The binder covered a largely nonpolar patch of strands and adjoining loops on a RusA family crossover junction endodeoxyribonuclease. All structures and outcomes were computed rather than measured, so every statement about binding is a prediction drawn from a modeled interface.

Target sequence: MSNNEISFFIPLKKVPTTTHQMKRVAIQKGKPVFYEDEKLKSVRSLFVGHLAKYAPKEKLKGAIQLHVMWLFKETKKNKSGDFKITKPDTDNLNKLLKDCMTTCKFWNDDAQVAVEHIEKRYNDIPGILITINQLGGNDDPNQA

Starting sequence of the 78-residue minibinder: QENFSESEMELLAEIVELKLLLQSAVAAGAGPSVARKGAKKRAKLLKKMKKFKNSSKSFKKYIAKLMKKVQAAIKKLQ

A model of the two together, with the target as the first chain:
Amino acid sequence: MSNNEISFFIPLKKVPTTTHQMKRVAIQKGKPVFYEDEKLKSVRSLFVGHLAKYAPKEKLKGAIQLHVMWLFKETKKNKSGDFKITKPDTDNLNKLLKDCMTTCKFWNDDAQVAVEHIEKRYNDIPGILITINQLGGNDDPNQA
Amino acid sequence: QENFSESEMELLAEIVELKLLLQSAVAAGAGPSVARKGAKKRAKLLKKMKKFKNSSKSFKKYIAKLMKKVQAAIKKLQ
């Protein structure tokens, strides 16, 4: 497999458990207004702040394989390496992360992520391990 | 433990990354080629750690503990 692997670890004090919250509706001046929950805004800002320094100089093109390991803080019962089998759900976590990576210009569209591996485990240092491999493929915009 | 500086957290993140990647490689049955790459990265991190000689005792003890785990994973790959 010919690939240029990008890998990095983002340490976090706490891995956020607030994910995939849809926009909320409030009444302001008698009109409905859609807004994002303040906790979710905070999580997006946190992720963007950490991700920006790892963004490639040029957006990744073609098909992408993304492997994400979500590492939650150890507990008395759950030690480093153990699988986390409670909420939040892997897909909800990665949807938010991929949105943030798109914002940071890792790629043009997270639809380019054709292969996705997601793990939830415990670790002595909580955070996110991200590994990216370019697979190449059919959607290379330079093949015209 | 959570009061490490930004530069200390960056070093910590590099060490944790290496530890996790090597431990995954051990579980996947990787061999000496990965061990050699891991040893090179470990050596670079040991040099970076010298820049943190004035860091707190707890920080230095913690990164030393993580580096021992890195070395143990390298030995399993050899």

Binder helix 1 made most of the starting contacts, laying Met9, Leu12, Ala13, Val16 and Leu20 across target Phe9, Pro11, Leu71, Ile125 and Leu129. Its Glu17 hydrogen-bonded to target Ser7, and its Lys19 engaged target Asn123 and Asp124. From binder helix 3, Tyr62 rested on target Ile125 and Lys69 formed a salt bridge with Asp124. Each variant was made from, and compared with, the best design so far, termed the reference.

Ala13→Leu enlarged a helix 1 residue that sat against target Phe9 and Pro11. This variant was expected to be a much weaker binder than the starting design. It could not be placed reliably on the target, possibly because the space between helix and target was too shallow for leucine.

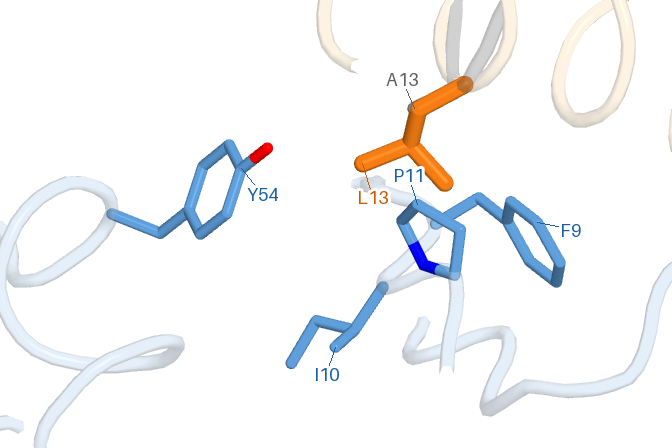
Ala13→Leu laid onto the reference pose, with the old side chain in gray, the new one in orange, and target Phe9, Ile10, Pro11 and Tyr54 in blue. These views use one predicted model apiece and draw its polar contacts as dashes; the text follows the consensus of the predictions, so the two can differ.

Glu17→Asp shortened the helix 1 side chain that hydrogen-bonded to target Ser7 and lay against Ser7 and Phe8. The prediction was for much weaker binding, and no dependable arrangement of the complex emerged. Aspartate may have held its charge too near the backbone to reach Ser7, and it is also less suited to a helix.

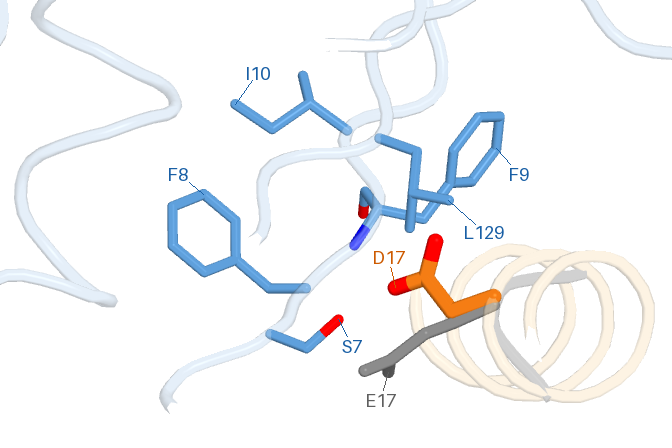
Glu17→Asp laid onto the reference pose, near target Ser7, Phe8 and Phe9.

Farther along helix 1, Ser24→Arg replaced a residue that only grazed target Met69. The variant was expected to be a stronger binder and became the reference. Arg24 lay against target His67 and hydrogen-bonded to both His67 and Thr131, suggesting that its length brought hydrogen-bond donors to strand residues beyond the reach of serine. Binder Leu21 also gained contact with target Leu129, while binder Ala13 lost contact with Phe9.

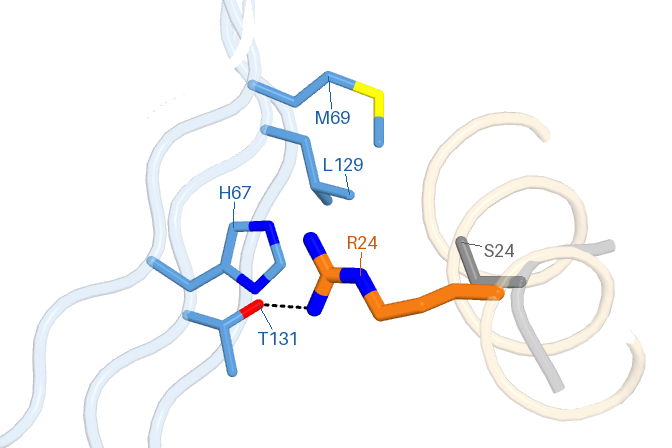
Ser24→Arg with target His67, Met69, Leu129 and Thr131.

Arg24→Phe put an aromatic ring in place of the group bonded to target His67 and Thr131. A much weaker binder was predicted. The ring settled on target Met69 instead, and this nonpolar contact apparently could not compensate for the lost hydrogen bonds.

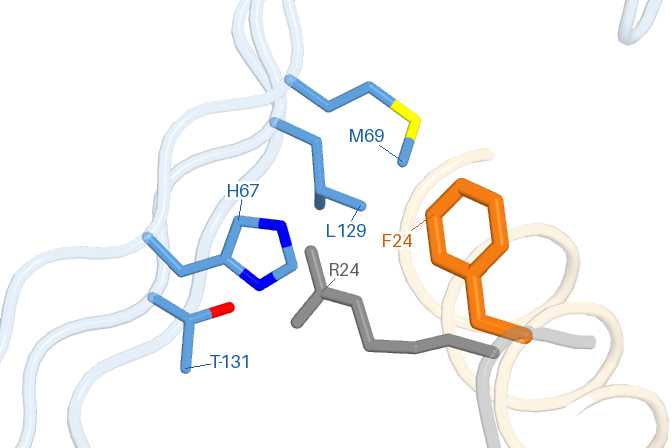
Arg24→Phe with target His67, Met69, Leu129 and Thr131.

Val16→Trp introduced the largest side chain at a helix 1 position that contacted target Phe9. The variant was expected to bind much more weakly than the reference. Its position on the target was uncertain, leaving no contacts to interpret, but an indole ring probably could not fit where valine had.

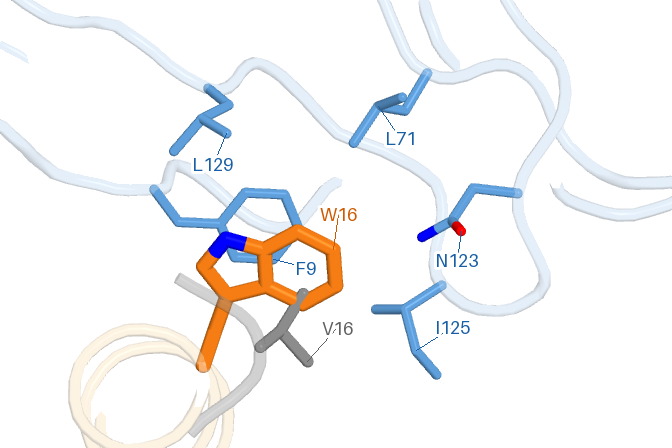
Val16→Trp among target Phe9, Leu71, Asn123, Ile125 and Leu129.

In helix 3, Leu66→Gln changed a residue that made only marginal contact with target Ile125. Predicted binding strengthened, and the mutation joined Arg24 in the reference. Gln66 hydrogen-bonded to target Asp124 and rested against Ile125, which binder Val16 now contacted as well. Glutamine seemed to suit this mixed loop, offering an amide to the acidic residue and methylene groups to its nonpolar neighbor.

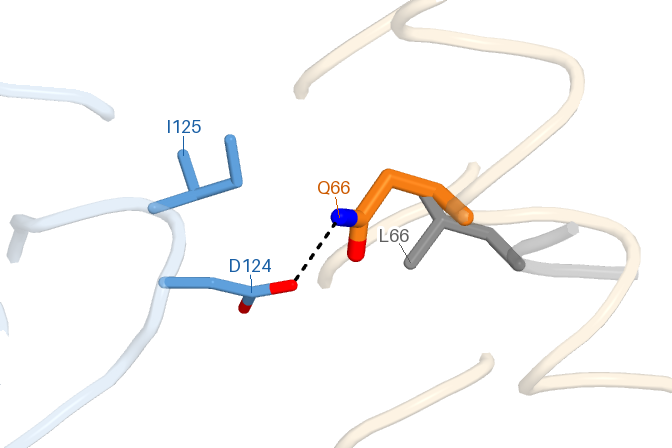
Leu66→Gln beside target Asp124 and Ile125.

Gln66→Trp exchanged that glutamine, with its contacts to target Asp124 and Ile125, for a bulky aromatic residue. The result was expected to be a weaker binder. Trp66 lay against target Asn123 and Ile125 but made no hydrogen bond to Asp124, and binder Lys19 lost its salt bridge to the same residue. Binder Leu12 replaced Val16 against Ile125. The loss of polar contacts to Asp124 was the likely cost.

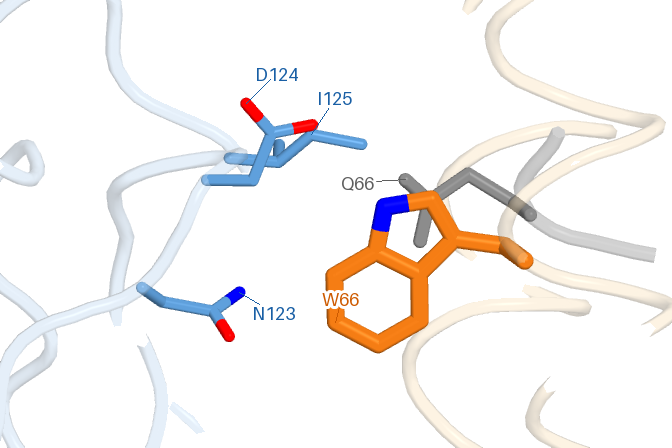
Gln66→Trp beside target Asn123, Asp124 and Ile125.

Ala13→Met placed a long, flexible side chain where alanine touched target Pro11. Binding was predicted to be much weaker, and the model gave no trustworthy placement. Since unbranched methionine fared as leucine had, the difficulty probably lay in volume more than in shape.

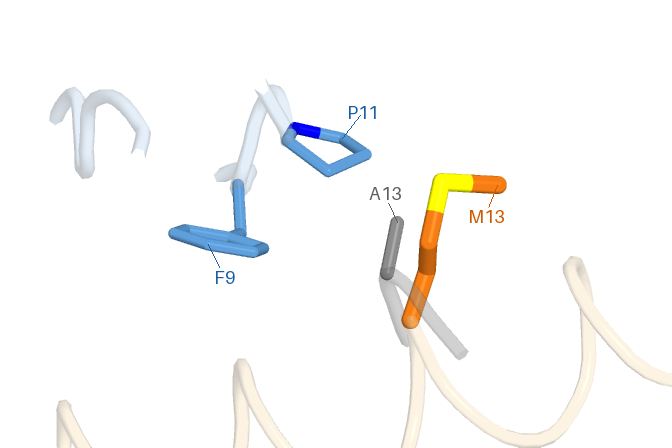
Ala13→Met facing target Phe9 and Pro11.

Glu17→Leu removed the charge from a residue that, in the reference, hydrogen-bonded to target Ser7 and the Phe8 backbone and contacted Phe8 and Phe9. This variant was expected to be a stronger binder, and Leu17 was carried forward with Arg24 and Gln66. Leucine gave up the hydrogen bonds but lay along target Ser7, Phe8 and Phe9. It may have covered this strand without the cost of stripping water from a carboxylate.

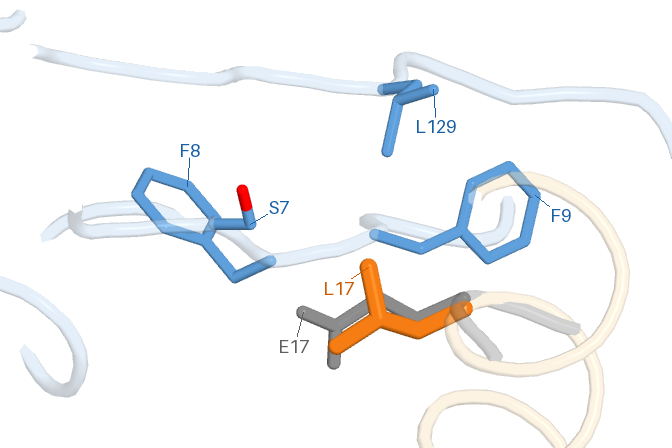
Glu17→Leu with target Ser7, Phe8, Phe9 and Leu129.

Arg24→Ile substituted a short, branched hydrocarbon for the arginine that leaned on target His67 and hydrogen-bonded to Thr131. The modeled outcome was a weaker binder. Like phenylalanine, isoleucine contacted target Met69 instead, supporting the inference that this position gained more from reaching the polar pair.

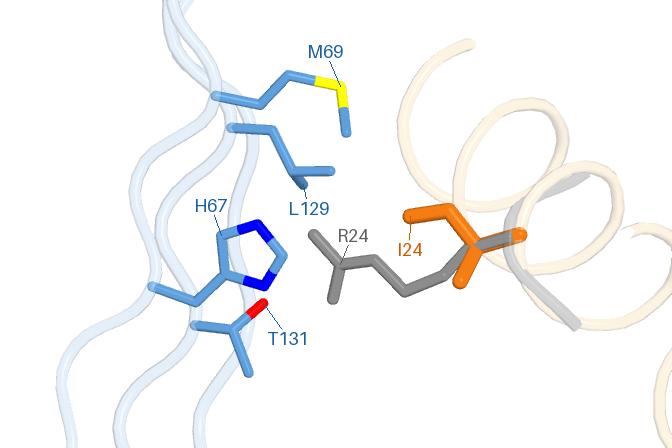
Arg24→Ile with target His67, Met69, Leu129 and Thr131.

Leu17→Gly deleted the side chain spanning target Ser7, Phe8 and Phe9. The variant was expected to bind more weakly. Glycine scarcely reached target Phe9 and Leu129, although binder Leu21 gained contact with Leu129 and binder Arg24 a hydrogen bond to His67. Lost coverage of the strand, perhaps with a less stable helix, appeared to outweigh those gains.

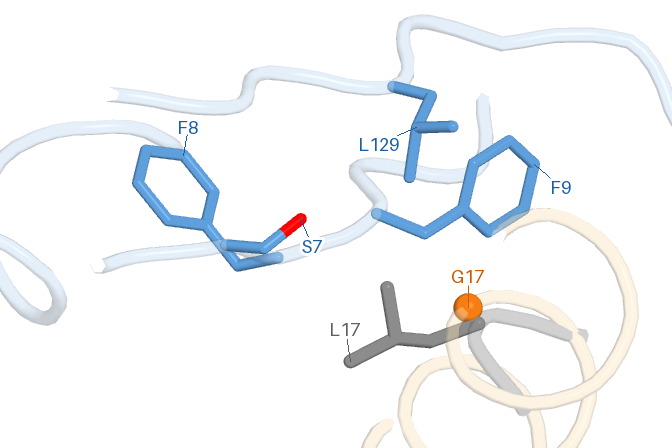
Leu17→Gly with target Ser7, Phe8, Phe9 and Leu129.

Ala13→Gly took away the methyl group that rested on target Pro11. A weaker binder was again expected. Gly13 only brushed target Phe9 and Pro11, while binder Leu21 and Arg24 lost their packing against target Ser7 and His67, respectively. Together with the larger substitutions, this suggested that alanine just filled a shallow space and helped keep the helix seated.

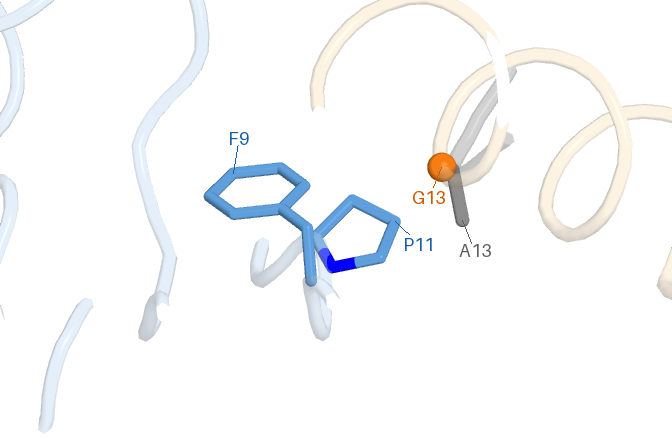
Ala13→Gly facing target Phe9 and Pro11.

Val16→Ile added one carbon to a side chain in contact with target Phe9 and Ile125. Small as the mutation was, the variant was expected to be a much weaker binder. Isoleucine touched the same residues, so the contacts did not explain the result. A tight limit on size would be consistent with both this variant and the tryptophan one.

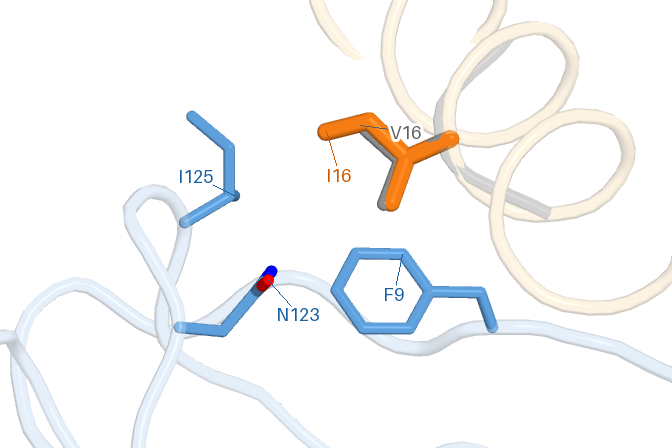
Val16→Ile among target Phe9, Asn123 and Ile125.

Leu21→Lys introduced a positive charge at a helix 1 position that lay against target Ser7. Predicted binding was weaker than for the reference. Lys21 formed a salt bridge with target Glu5 in place of the Ser7 contact. Ion pairs open to water often contribute little, and this one may have been worth less than the packing it replaced.

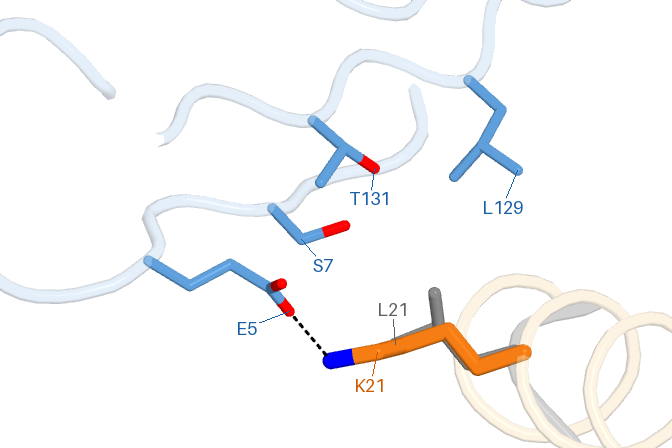
Leu21→Lys with target Glu5, Ser7, Leu129 and Thr131.

Tyr62→Leu reduced the size of a helix 3 residue that rested on target Ile125. The variant was expected to be a stronger binder and became the reference, retaining Leu17, Arg24 and Gln66. Leu62 hardly met Ile125, and no new contact accounted for the gain. An indirect effect on how the binder's helices sat together was possible but not established.

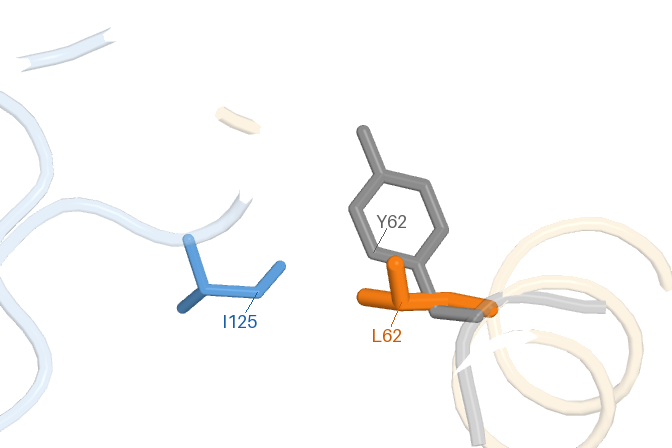
Tyr62→Leu beside target Ile125.

Gln1→Glu added a negative charge in the binder's N-terminal loop, where glutamine lightly touched target Lys13 and Pro126. Expected binding was essentially unchanged, and the mutation was not kept. Glu1 made only glancing contact with Lys13 and formed no salt bridge, perhaps because the chain end was too loosely held.

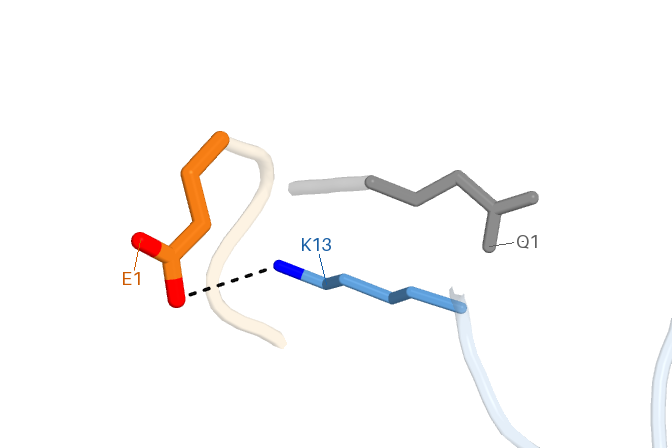
Gln1→Glu near target Lys13, with the earlier binder laid onto the new pose.

Val16→Thr swapped a methyl for a hydroxyl in the side chain lying against target Phe9 and Ile125. This variant was expected to bind about as well as the reference, which kept valine. Threonine preserved both contacts; elsewhere, binder Leu12 gained contact with Ile125 and binder Glu10 lost a salt bridge to target Lys53. Threonine closely matches valine in shape, so size seemed to matter more here than strictly nonpolar character.

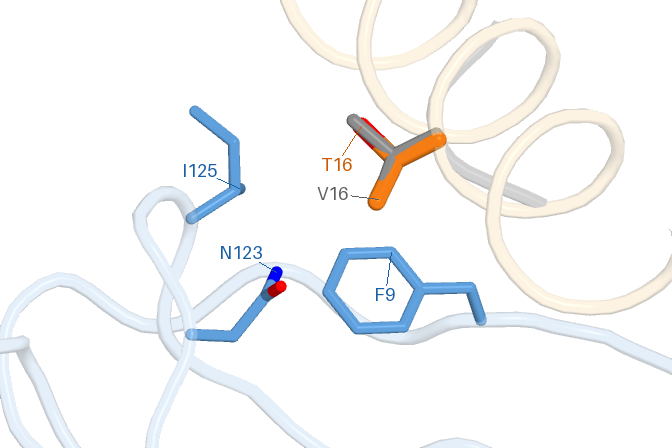
Val16→Thr among target Phe9, Asn123 and Ile125.

The best design overall combined Glu17→Leu, Ser24→Arg, Tyr62→Leu and Leu66→Gln. It was expected to be a much stronger binder than the starting design, and its interface was modeled with confidence.

Final sequence: QENFSESEMELLAEIVLLKLLLQRAVAAGAGPSVARKGAKKRAKLLKKMKKFKNSSKSFKKLIAKQMKKVQAAIKKLQ

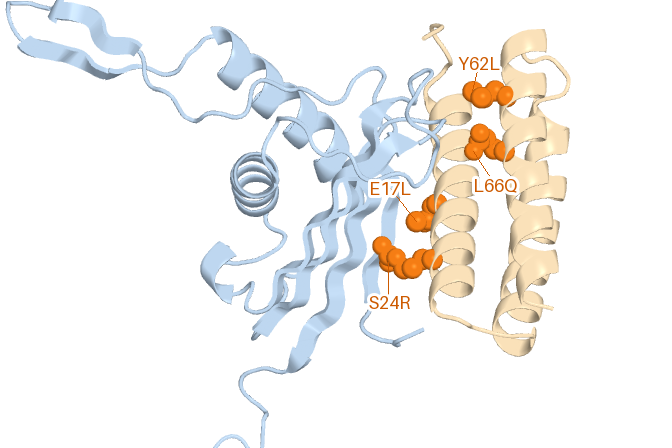
The whole final complex, with the target in pale blue, the binder in pale orange and the side chains that differ from the start as orange spheres.

Taken together, the predictions favored a helix with a closely fitted nonpolar face over target Phe9 and its neighbors. Binder position 13 did best with alanine against target Pro11, position 16 with a valine-sized residue against Phe9 and Ile125, and position 17 with leucine along Ser7 to Phe9. Binder Leu21 extended this face onto target Ser7. Binder Met9, on target Pro11, and binder Leu20, on Phe9, Leu71 and Leu129, completed it, although neither was varied.

Around that face, the predictions favored polar side chains able to reach particular partners: arginine at binder position 24 for target Thr131 and, in some models, His67, and glutamine at position 66 for Asp124. The unvaried binder residues Lys19 and Lys69 also paired with target Asp124, as binder Glu10 did with Lys53. Leucine was preferred to tyrosine at binder position 62, for reasons that remained unclear. The predictions argued against enlarging binder positions 13 or 16, placing glycine at 13 or 17, using aspartate at 17 or lysine at 21, and trading the hydrogen bonds at 24 or 66 for hydrophobic bulk.